# Mutating a minibinder against an archaeal HTH protein

The target, an archaeal HTH bat-type domain-containing protein (possibly just one domain): MREIHLRWTAETVANSEYAPIAKIAHSLEVVGHLDIGEDGIRQLIHATFCDGCGPDDLNDVPFLKVESVLGLGDGGHIVVWNSHPLSIAAIKFANIHILPPYTYGGEGISIKVRGVPSGISKFLKIARKLLPPDVVKVVEMESNKSIIETLLTERQIECMKLAVASGYYEHPKKINLRELAELMDTPRSTLQEHLSRAEIALMHWGSDQTE

The starting binder, 69 residues long: MRKKTIQYKGKLFELVEIDQPNEDVLFFLYRNVEDPSKYYLLLFLPDDVFRGIFDSEEEALQEVKKRIK

The predicted pose of the binder on its target:
Amino acid sequence: MREIHLRWTAETVANSEYAPIAKIAHSLEVVGHLDIGEDGIRQLIHATFCDGCGPDDLNDVPFLKVESVLGLGDGGHIVVWNSHPLSIAAIKFANIHILPPYTYGGEGISIKVRGVPSGISKFLKIARKLLPPDVVKVVEMESNKSIIETLLTERQIECMKLAVASGYYEHPKKINLRELAELMDTPRSTLQEHLSRAEIALMHWGSDQTE
Amino acid sequence: MRKKTIQYKGKLFELVEIDQPNEDVLFFLYRNVEDPSKYYLLLFLPDDVFRGIFDSEEEALQEVKKRIK
Repeated sequence: MREIHLRWTAETVANSEYAPIAKIAHSLEVVGHLDIGEDGIRQLIHATFCDGCGPDDLNDVPFLKVESVLGLGDGGHIVVWNSHPLSIAAIKFANIHILPPYTYGGEGISIKVRGVPSGISKFLKIARKLLPPDVVKVVEMESNKSIIETLLTERQIECMKLAVASGYYEHPKKINLRELAELMDTPRSTLQEHLSRAEIALMHWGSDQTE
Repeated sequence: MRKKTIQYKGKLFELVEIDQPNEDVLFFLYRNVEDPSKYYLLLFLPDDVFRGIFDSEEEALQEVKKRIK
């Protein structure tokens, strides 16, 4: 399994099929895929719009259709159908995974993809023919995943992920330890031990990676 | 309604068909919105991406058949 990071600069975007987006949005951050269909992907997006622009302006882009707007202002999300063929070819032809979060828009395109070496190779050949990336970085996904799995037990990983998603590590916290333990049907002391050991392991690892 | 269009060489095309006849061939066929006699073929191959404008659906599909062998 291999992971690569691809980037296209704002200049490259301006000379591509994505150019109309630059007049509407500085960036469109895809936070998740809600559906992967035969002819497109339903994307959940958090956008940074240009002055005087909003979600409905995205309908002016040939391969985008705004399906709903979920809230207004900060923290609002937009559901779009994205029918651009490169995304579908990545999934169906190259058999790779496009990993949220990723961005596209006037400031550039930045995506992460994972797949077996043959799928990554096929995708890179397609991308180079269709819209050559300005930067391609190969990342050792197996070493990063292996490191986390080496540092933490499966249960510690599970607890950590739910704590993060529930806002336990936010300031101010959105959930306390008692509430999180109830959510997980786990004794509070057991949950605290799992989170404490995970925190210690990750902080040591993070300290060792700096400088 | 889901939007199924793309722009190629300054013209707007609407999706007609997506098909993957085998693991090595995936194509998108589009028809020009303003000139329905014109078709855009986007063809993905293991080592290449083919793009072409054709004067009929049949001519575009003939191009696909050449690549299946």

On the target, the site includes a hydrophobic helical surface made of Pro85, Ile88, Ala89, Phe93, Ile126 and Leu130, bordered by Lys92, Lys122, Lys125 and Lys129. The binder's β-strands lie against this surface, while its N-terminal segment reaches the target's Asp39, Pro62 and Trp81.

All structures and binding effects here come from modeling, and none has been tested experimentally. Each mutant is made from the running best, initially the starting binder, and compared with it. Mutated residues always belong to the binder, and the partners they touch belong to the target.

## 1. T5Q/L26M

Thr5, in the first strand, hydrogen-bonds to the backbone of target Pro62. Leu26, in the third, rests on Ala89 and Phe93. Is this mutant predicted to bind less well than the starting design?

Result: No, it is predicted to bind better and becomes the running best. Gln5 packs on Pro62 and forms backbone-to-backbone hydrogen bonds with Pro62 and Phe63. Met26 lies against Lys92 and Phe93, and binder Glu23 gains a backbone hydrogen bond to target Lys122. Backbone pairing and methionine's flexibility may both help, but their effects cannot be separated.

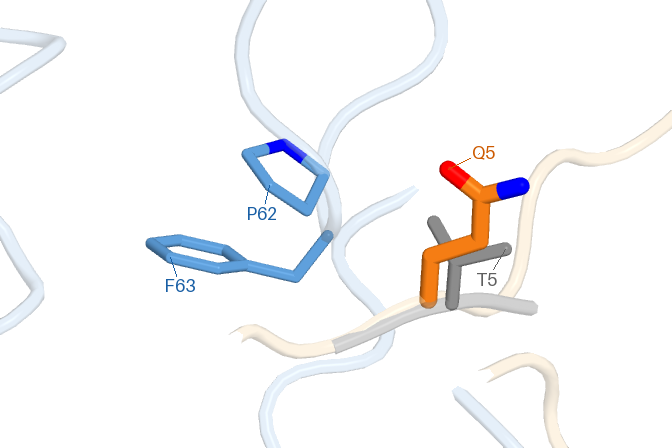
T5Q beside target Pro62 and Phe63, with the old side chain gray, the new one orange and target residues blue. Only one of the repeated predictions is pictured each time, with dashes for its possible hydrogen bonds; the text goes by what most predictions agree on, which may be fewer bonds.

## 2. Q5V/L42W/D47E

Gln5 pairs with the target backbone, Leu42 in the fourth strand touches Pro85, and loop residue Asp47 forms a salt bridge with Lys125. Do the models show binding preserved?

Result: No, predicted binding is greatly reduced. Val5 loses the hydrogen bond to Pro62, while Glu47 keeps the bridge. Trp42 spreads over Glu17, His84, Pro85 and Leu130, but binder Ile6 leaves Pro85 and binder Phe44 trades Leu130 for Leu86. The bulky ring may be crowding its neighbors.

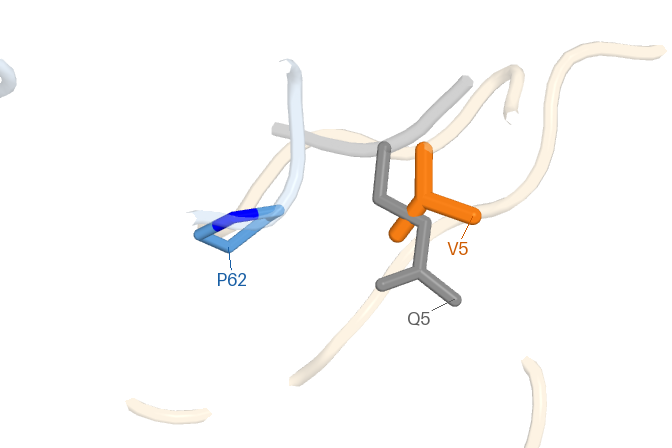
Q5V beside target Pro62.

## 3. F44R/L45F

In the fourth strand, Phe44 packs against target Pro85, Ala89, Phe93, Ile126 and Leu130. Leu45 only grazes Phe93 and Ile126. Is predicted binding gained or reduced?

Result: Sharply reduced, and the model cannot place the binder with confidence. Arginine would put a charge into a hydrophobic patch, a likely penalty, though L45F may contribute.

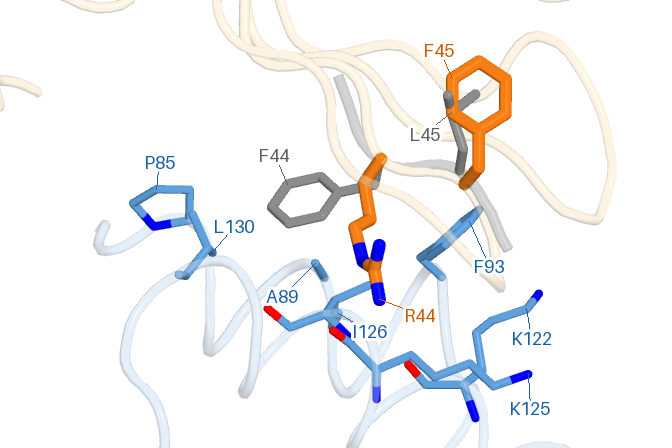
F44R/L45F laid onto the earlier design's pose, with target Pro85, Ala89, Phe93, Ile126 and Leu130 among the residues drawn.

## 4. Q20A/D48E

Loop residue Gln20 brushes target Lys92 and Phe93. Asp48, in the fifth strand, forms a salt bridge with Lys129. Is this mutant expected to bind less well than the running best?

Result: Yes, much less well in the model. Neither new residue holds a steady target contact. Glutamate keeps the charge, but its extra length may misplace the carboxylate. Shortening residue 20 could also matter.

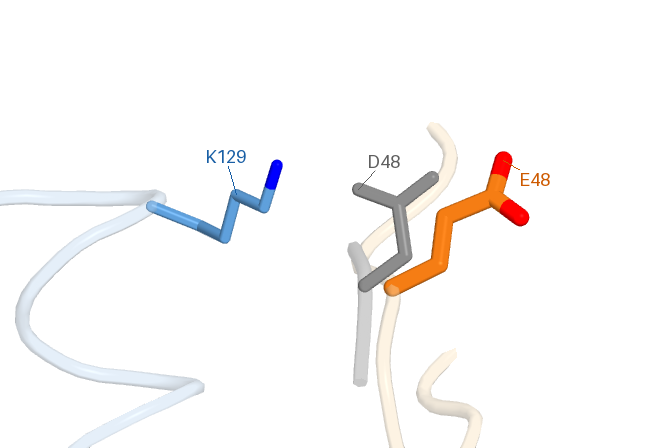
D48E near target Lys129.

## 5. R2W/F28M

Arg2, in the N-terminal loop, packs on target Trp81 and bridges to Glu67, while sitting near the like-charged Arg42. Phe28, in the third strand, covers Pro85 and Ile88. Is modeled binding preserved?

Result: No, it falls steeply. Trp2 still touches Trp81 but cannot form a salt bridge, and Met28 keeps the same partners. Binder Ile18 gains contact with Ile88, while binder Lys3 stops packing on Pro62. Losing either the charge or the flat phenyl ring could be responsible.

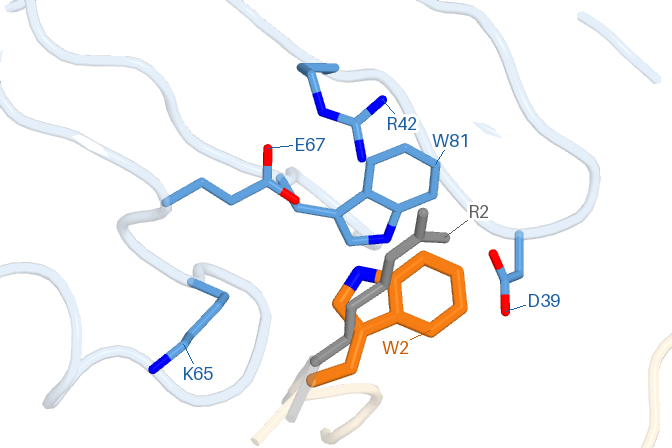
R2W among target Asp39, Arg42, Lys65, Glu67 and Trp81.

## 6. L15F/Q20R

Leu15, in the second strand, makes glancing contact with target Asp39, as Gln20 does with Lys92 and Phe93. Does the prediction show binding gained or reduced?

Result: Reduced. Phe15 remains peripheral, while Arg20 packs on Phe93 and hydrogen-bonds to the Lys92 backbone. Elsewhere, binder Ile18 loses Asp39 and binder Glu23 loses Lys122, which may outweigh the additions.

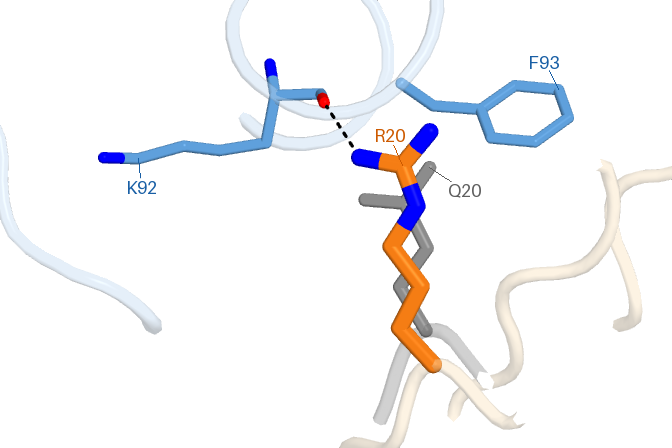
Q20R beside target Lys92 and Phe93.

## 7. R2K/D24M/D48H

Arg2 bridges to target Glu67 and Asp48 to Lys129, while loop residue Asp24 scarcely reaches Phe93. Is this mutant predicted to bind less well than the running best?

Result: Yes, far less well. Lys2 stays on Trp81 and near Arg42 but lacks the salt bridge. His48 has no steady partner, Met24 remains marginal, and binder Glu23 lets go of Lys122. The lost charge pairs are a plausible cause.

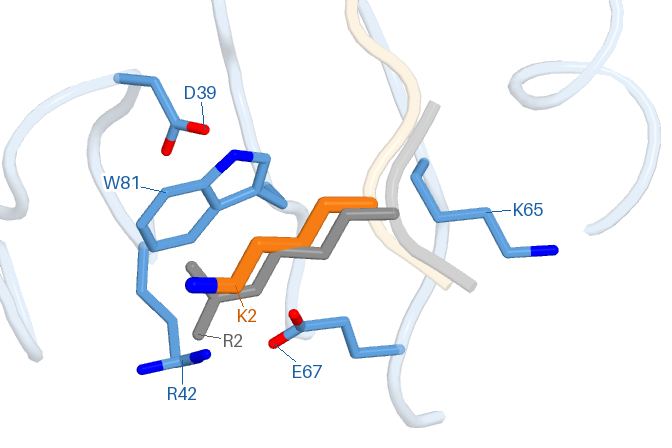
R2K among target Asp39, Arg42, Lys65, Glu67 and Trp81.

## 8. V25W/M26Y/V49Q

Loop residue Val25 skims target Phe93, and Met26 packs on Lys92 and Phe93. Val49, in the fifth strand, meets Ile126, Lys129 and Leu130. Is binding expected to survive?

Result: No, predicted binding is greatly reduced, with no reliable placement of the binder. Adjacent large rings may not fit beside Phe93, and glutamine would bring a polar amide onto a largely hydrophobic surface.

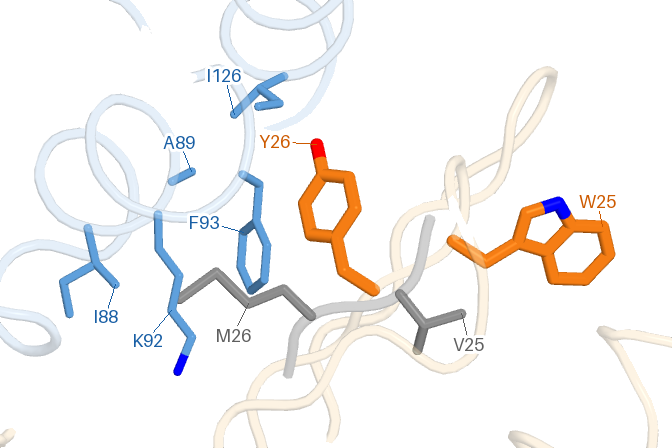
M26Y and V25W near target Ile88, Ala89, Lys92, Phe93 and Ile126.

## 9. K4R/K9Q/E57K

Lys4, in the N-terminal loop, packs against target Asp39 and forms a salt bridge with it. Lys9 in a loop and Glu57 in the helix have no steady target partners. Is modeled binding gained or reduced?

Result: Gained, and this mutant becomes the running best. Arg4 keeps the same interactions, and Gln9 and Lys57 make no steady target contact. Arginine's broad guanidinium group may suit the carboxylate better, but the contacts do not explain the gain or single out a mutation.

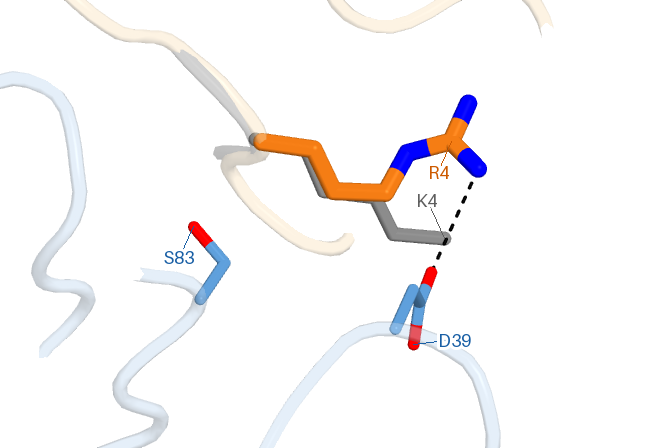
K4R near target Asp39 and Ser83.

## 10. K3V/E23K/D47E

Lys3, in the N-terminal loop, hydrogen-bonds to the backbones of target Asn59 and Val61, packs on Pro62 and makes a backbone hydrogen bond to Ser83. Loop residues Glu23 and Asp47 engage Lys122 and Lys125, respectively. Is this mutant expected to bind less well than the running best?

Result: Yes, modeled binding is weaker. Val3 keeps the Ser83 bond and touches Lys65, but loses Asn59, Val61 and Pro62. Lys23 and Glu47 retain their partners. The likely costs are valine's lack of a side-chain hydrogen-bond donor and a new positive charge near target lysines.

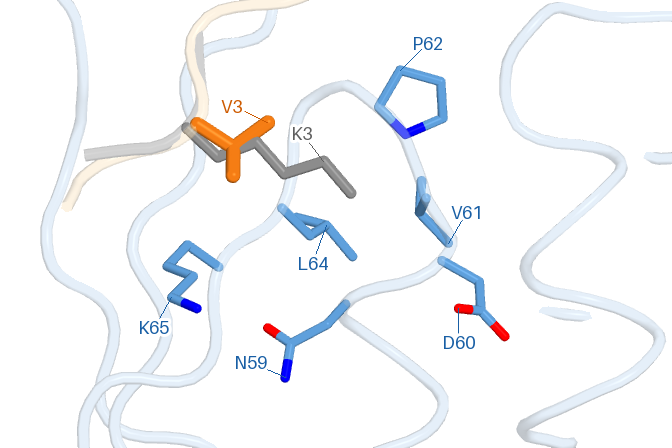
K3V near target Asn59, Asp60, Val61, Pro62, Leu64 and Lys65.

## 11. M1T/L42E/F44M

Met1, at the chain's start, just brushes target Lys65. Leu42 rests on Pro85, and Phe44 fills the hydrophobic patch. Is predicted binding preserved?

Result: No, it drops severely, and no dependable binding arrangement emerges. Glu42 would set a charge against the nonpolar proline ring, and methionine may cover the patch less fully than phenylalanine.

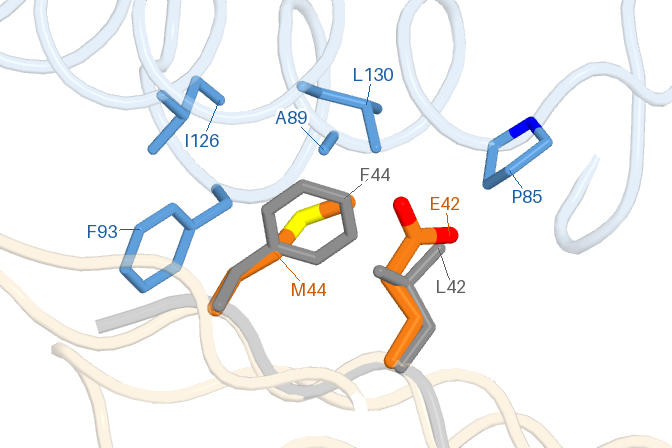
F44M and L42E laid onto the earlier design's pose, near target Pro85, Ala89, Phe93, Ile126 and Leu130.

## 12. R2W/R4K/I6Y

In the running best, Arg2 and Arg4 both bridge to target Asp39, and Arg2 also packs on Trp81. Ile6, in the first strand, touches Glu17 and Pro85. Is binding predicted to be gained or reduced?

Result: Reduced. Trp2 packs on Lys65 and Trp81 without a bridge, while Lys4 keeps its own. Tyr6 adds a hydrogen bond to Glu17 and contact with His84, but binder Gln5 loses its backbone bond to Phe63. The additions apparently fail to offset the losses.

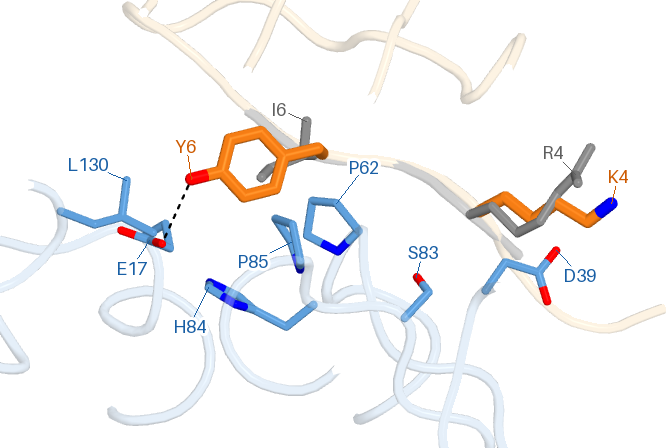
I6Y and R4K near target Glu17, Asp39, Pro62, Ser83, His84, Pro85 and Leu130.

## 13. I6K/Q20S/M26F

Ile6 sits on target Glu17 and Pro85. Met26 packs on Lys92 and Phe93, which Gln20 touches only lightly. Does the model have this mutant binding less well than the running best?

Result: Yes, far less well, and its position on the target is uncertain. Lys6 might pair with Glu17 but would bring charge beside Pro85. As in mutant 8, a rigid ring at 26 may fit poorly, although neither mutant tests that alone.

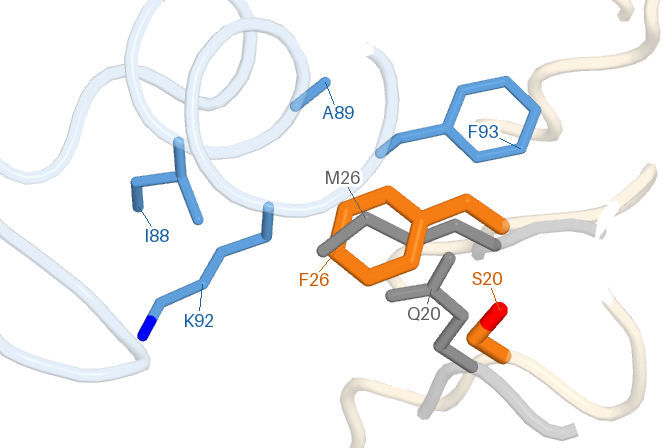
M26F and Q20S near target Ile88, Ala89, Lys92 and Phe93.

## 14. R4L/D47S

Arg4 forms a salt bridge with target Asp39, and Asp47 with Lys125. Is binding preserved in the model?

Result: No, predicted binding is reduced. Leu4 still packs on Asp39, Ser47 hydrogen-bonds to Lys125, and binder Val49 regains contact with Leu130. Both salt bridges are gone, suggesting that neutral contacts do not fully replace charge pairing here.

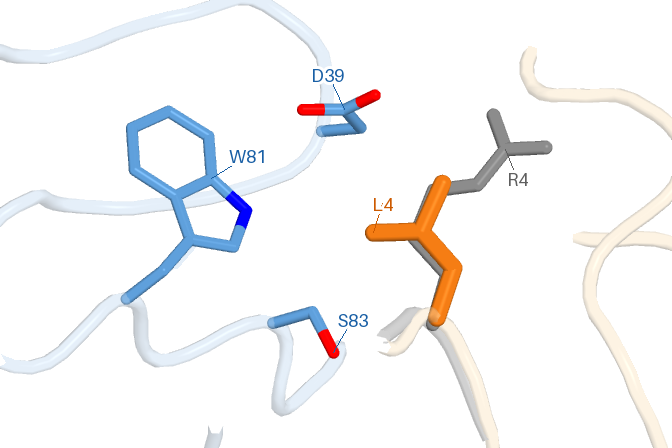
R4L near target Asp39, Trp81 and Ser83.

## 15. Q20M/L42I

Gln20 lies at the fringe of target Lys92 and Phe93, and Leu42 packs on Pro85. Is predicted binding gained or reduced?

Result: Greatly reduced. Met20 packs on Phe93, Ile42 stays on Pro85, and binder Val49 picks up Leu130, so the contacts do not explain the drop. Isoleucine's branching close to the backbone could alter the fit, or position 20 may need glutamine for reasons not visible here.

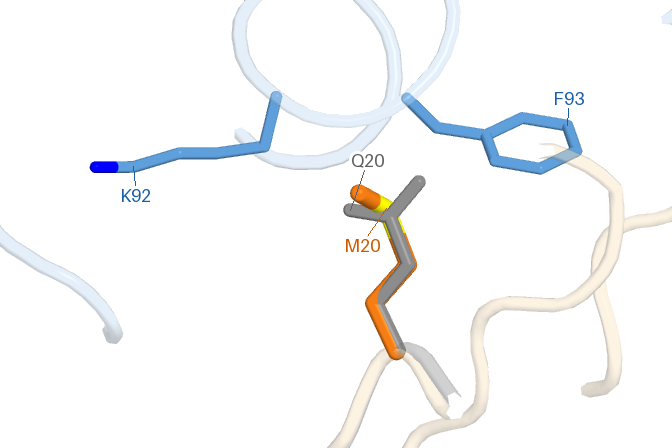
Q20M beside target Lys92 and Phe93.

## 16. Q5E/E23Q/V49L

Gln5 pairs with the backbones of target Pro62 and Phe63, Glu23 has a backbone hydrogen bond to Lys122, and Val49 packs on Ile126 and Lys129. Is this mutant expected to bind less well than the running best?

Result: Yes, less well by prediction. Glu5 loses the Phe63 bond, while Gln23 keeps Lys122. Leu49 trades Ile126 for Leu130, which binder Phe44 no longer touches. Incomplete backbone pairing and a displaced Phe44 may both contribute.

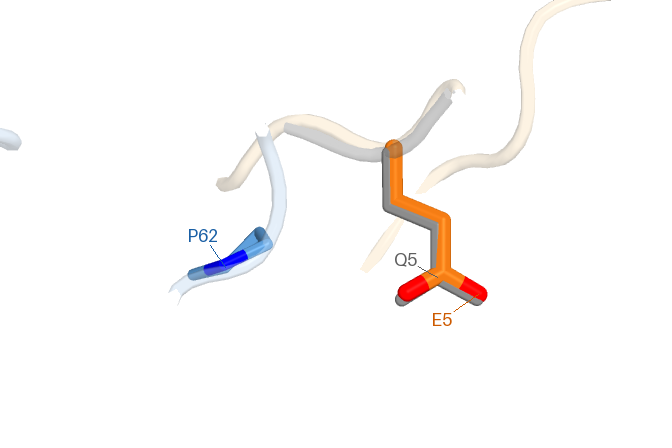
Q5E beside target Pro62.

## 17. I6P/E23D/F44Y

Ile6 touches target Glu17 and Pro85, Glu23 bonds to Lys122, and Phe44 occupies the hydrophobic patch. Is modeled binding preserved?

Result: No, it falls sharply, and the model finds no convincing complex. Proline lacks a backbone NH and could distort the first strand, while tyrosine's hydroxyl might be buried without a partner.

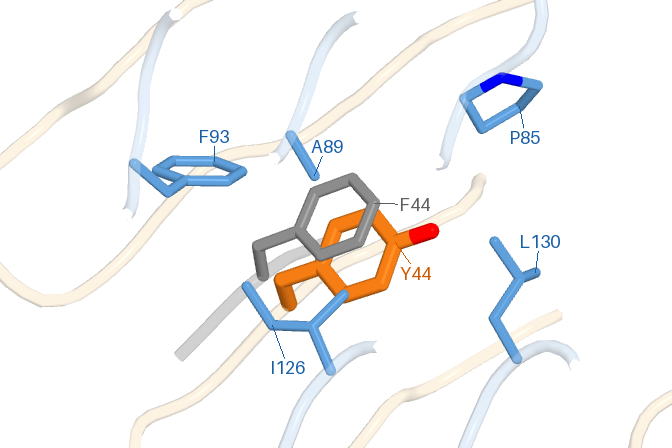
F44Y among target Pro85, Ala89, Phe93, Ile126 and Leu130.

## The overall best design

Mutant 9 is the overall best, carrying T5Q/L26M and K4R/K9Q/E57K. It is predicted to bind far better than the starting design, with a confidently modeled interface.

Its sequence: MRKRQIQYQGKLFELVEIDQPNEDVMFFLYRNVEDPSKYYLLLFLPDDVFRGIFDSKEEALQEVKKRIK

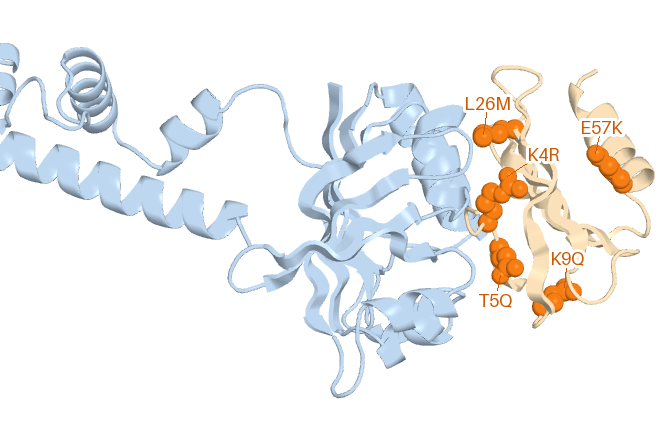
The whole final complex, with the target pale blue, the binder pale orange and side chains that differ from the start as orange spheres.

## What this target wants

Every mutant combines mutations, so these preferences are inferences. The predictions favor a hydrophobic center, with binder Phe44 in the patch around target Pro85, Phe93 and Ile126, supported by Ile6, Phe28, Leu42 and Val49. Flexible Met26 appears to suit target Lys92 and Phe93.

At the binder's N-terminus, they favor Arg2 and Arg4 facing target Asp39, Lys3 donating hydrogen bonds to the target backbone, and Gln5 pairing with both Pro62 and Phe63. Near the target's lysines, they favor acidic residues: Glu23, Asp47 and Asp48, although the Asp48 bridge is not seen in the final model.

The predictions argue against charges in the hydrophobic center, aromatic rings at binder position 26, proline in the first strand and the loss of salt bridges. Conservative swaps and extra contacts also call for caution, since every mutant that replaces Gln20, Leu42 or Phe44 is predicted to bind less well, even those that touch more of the target.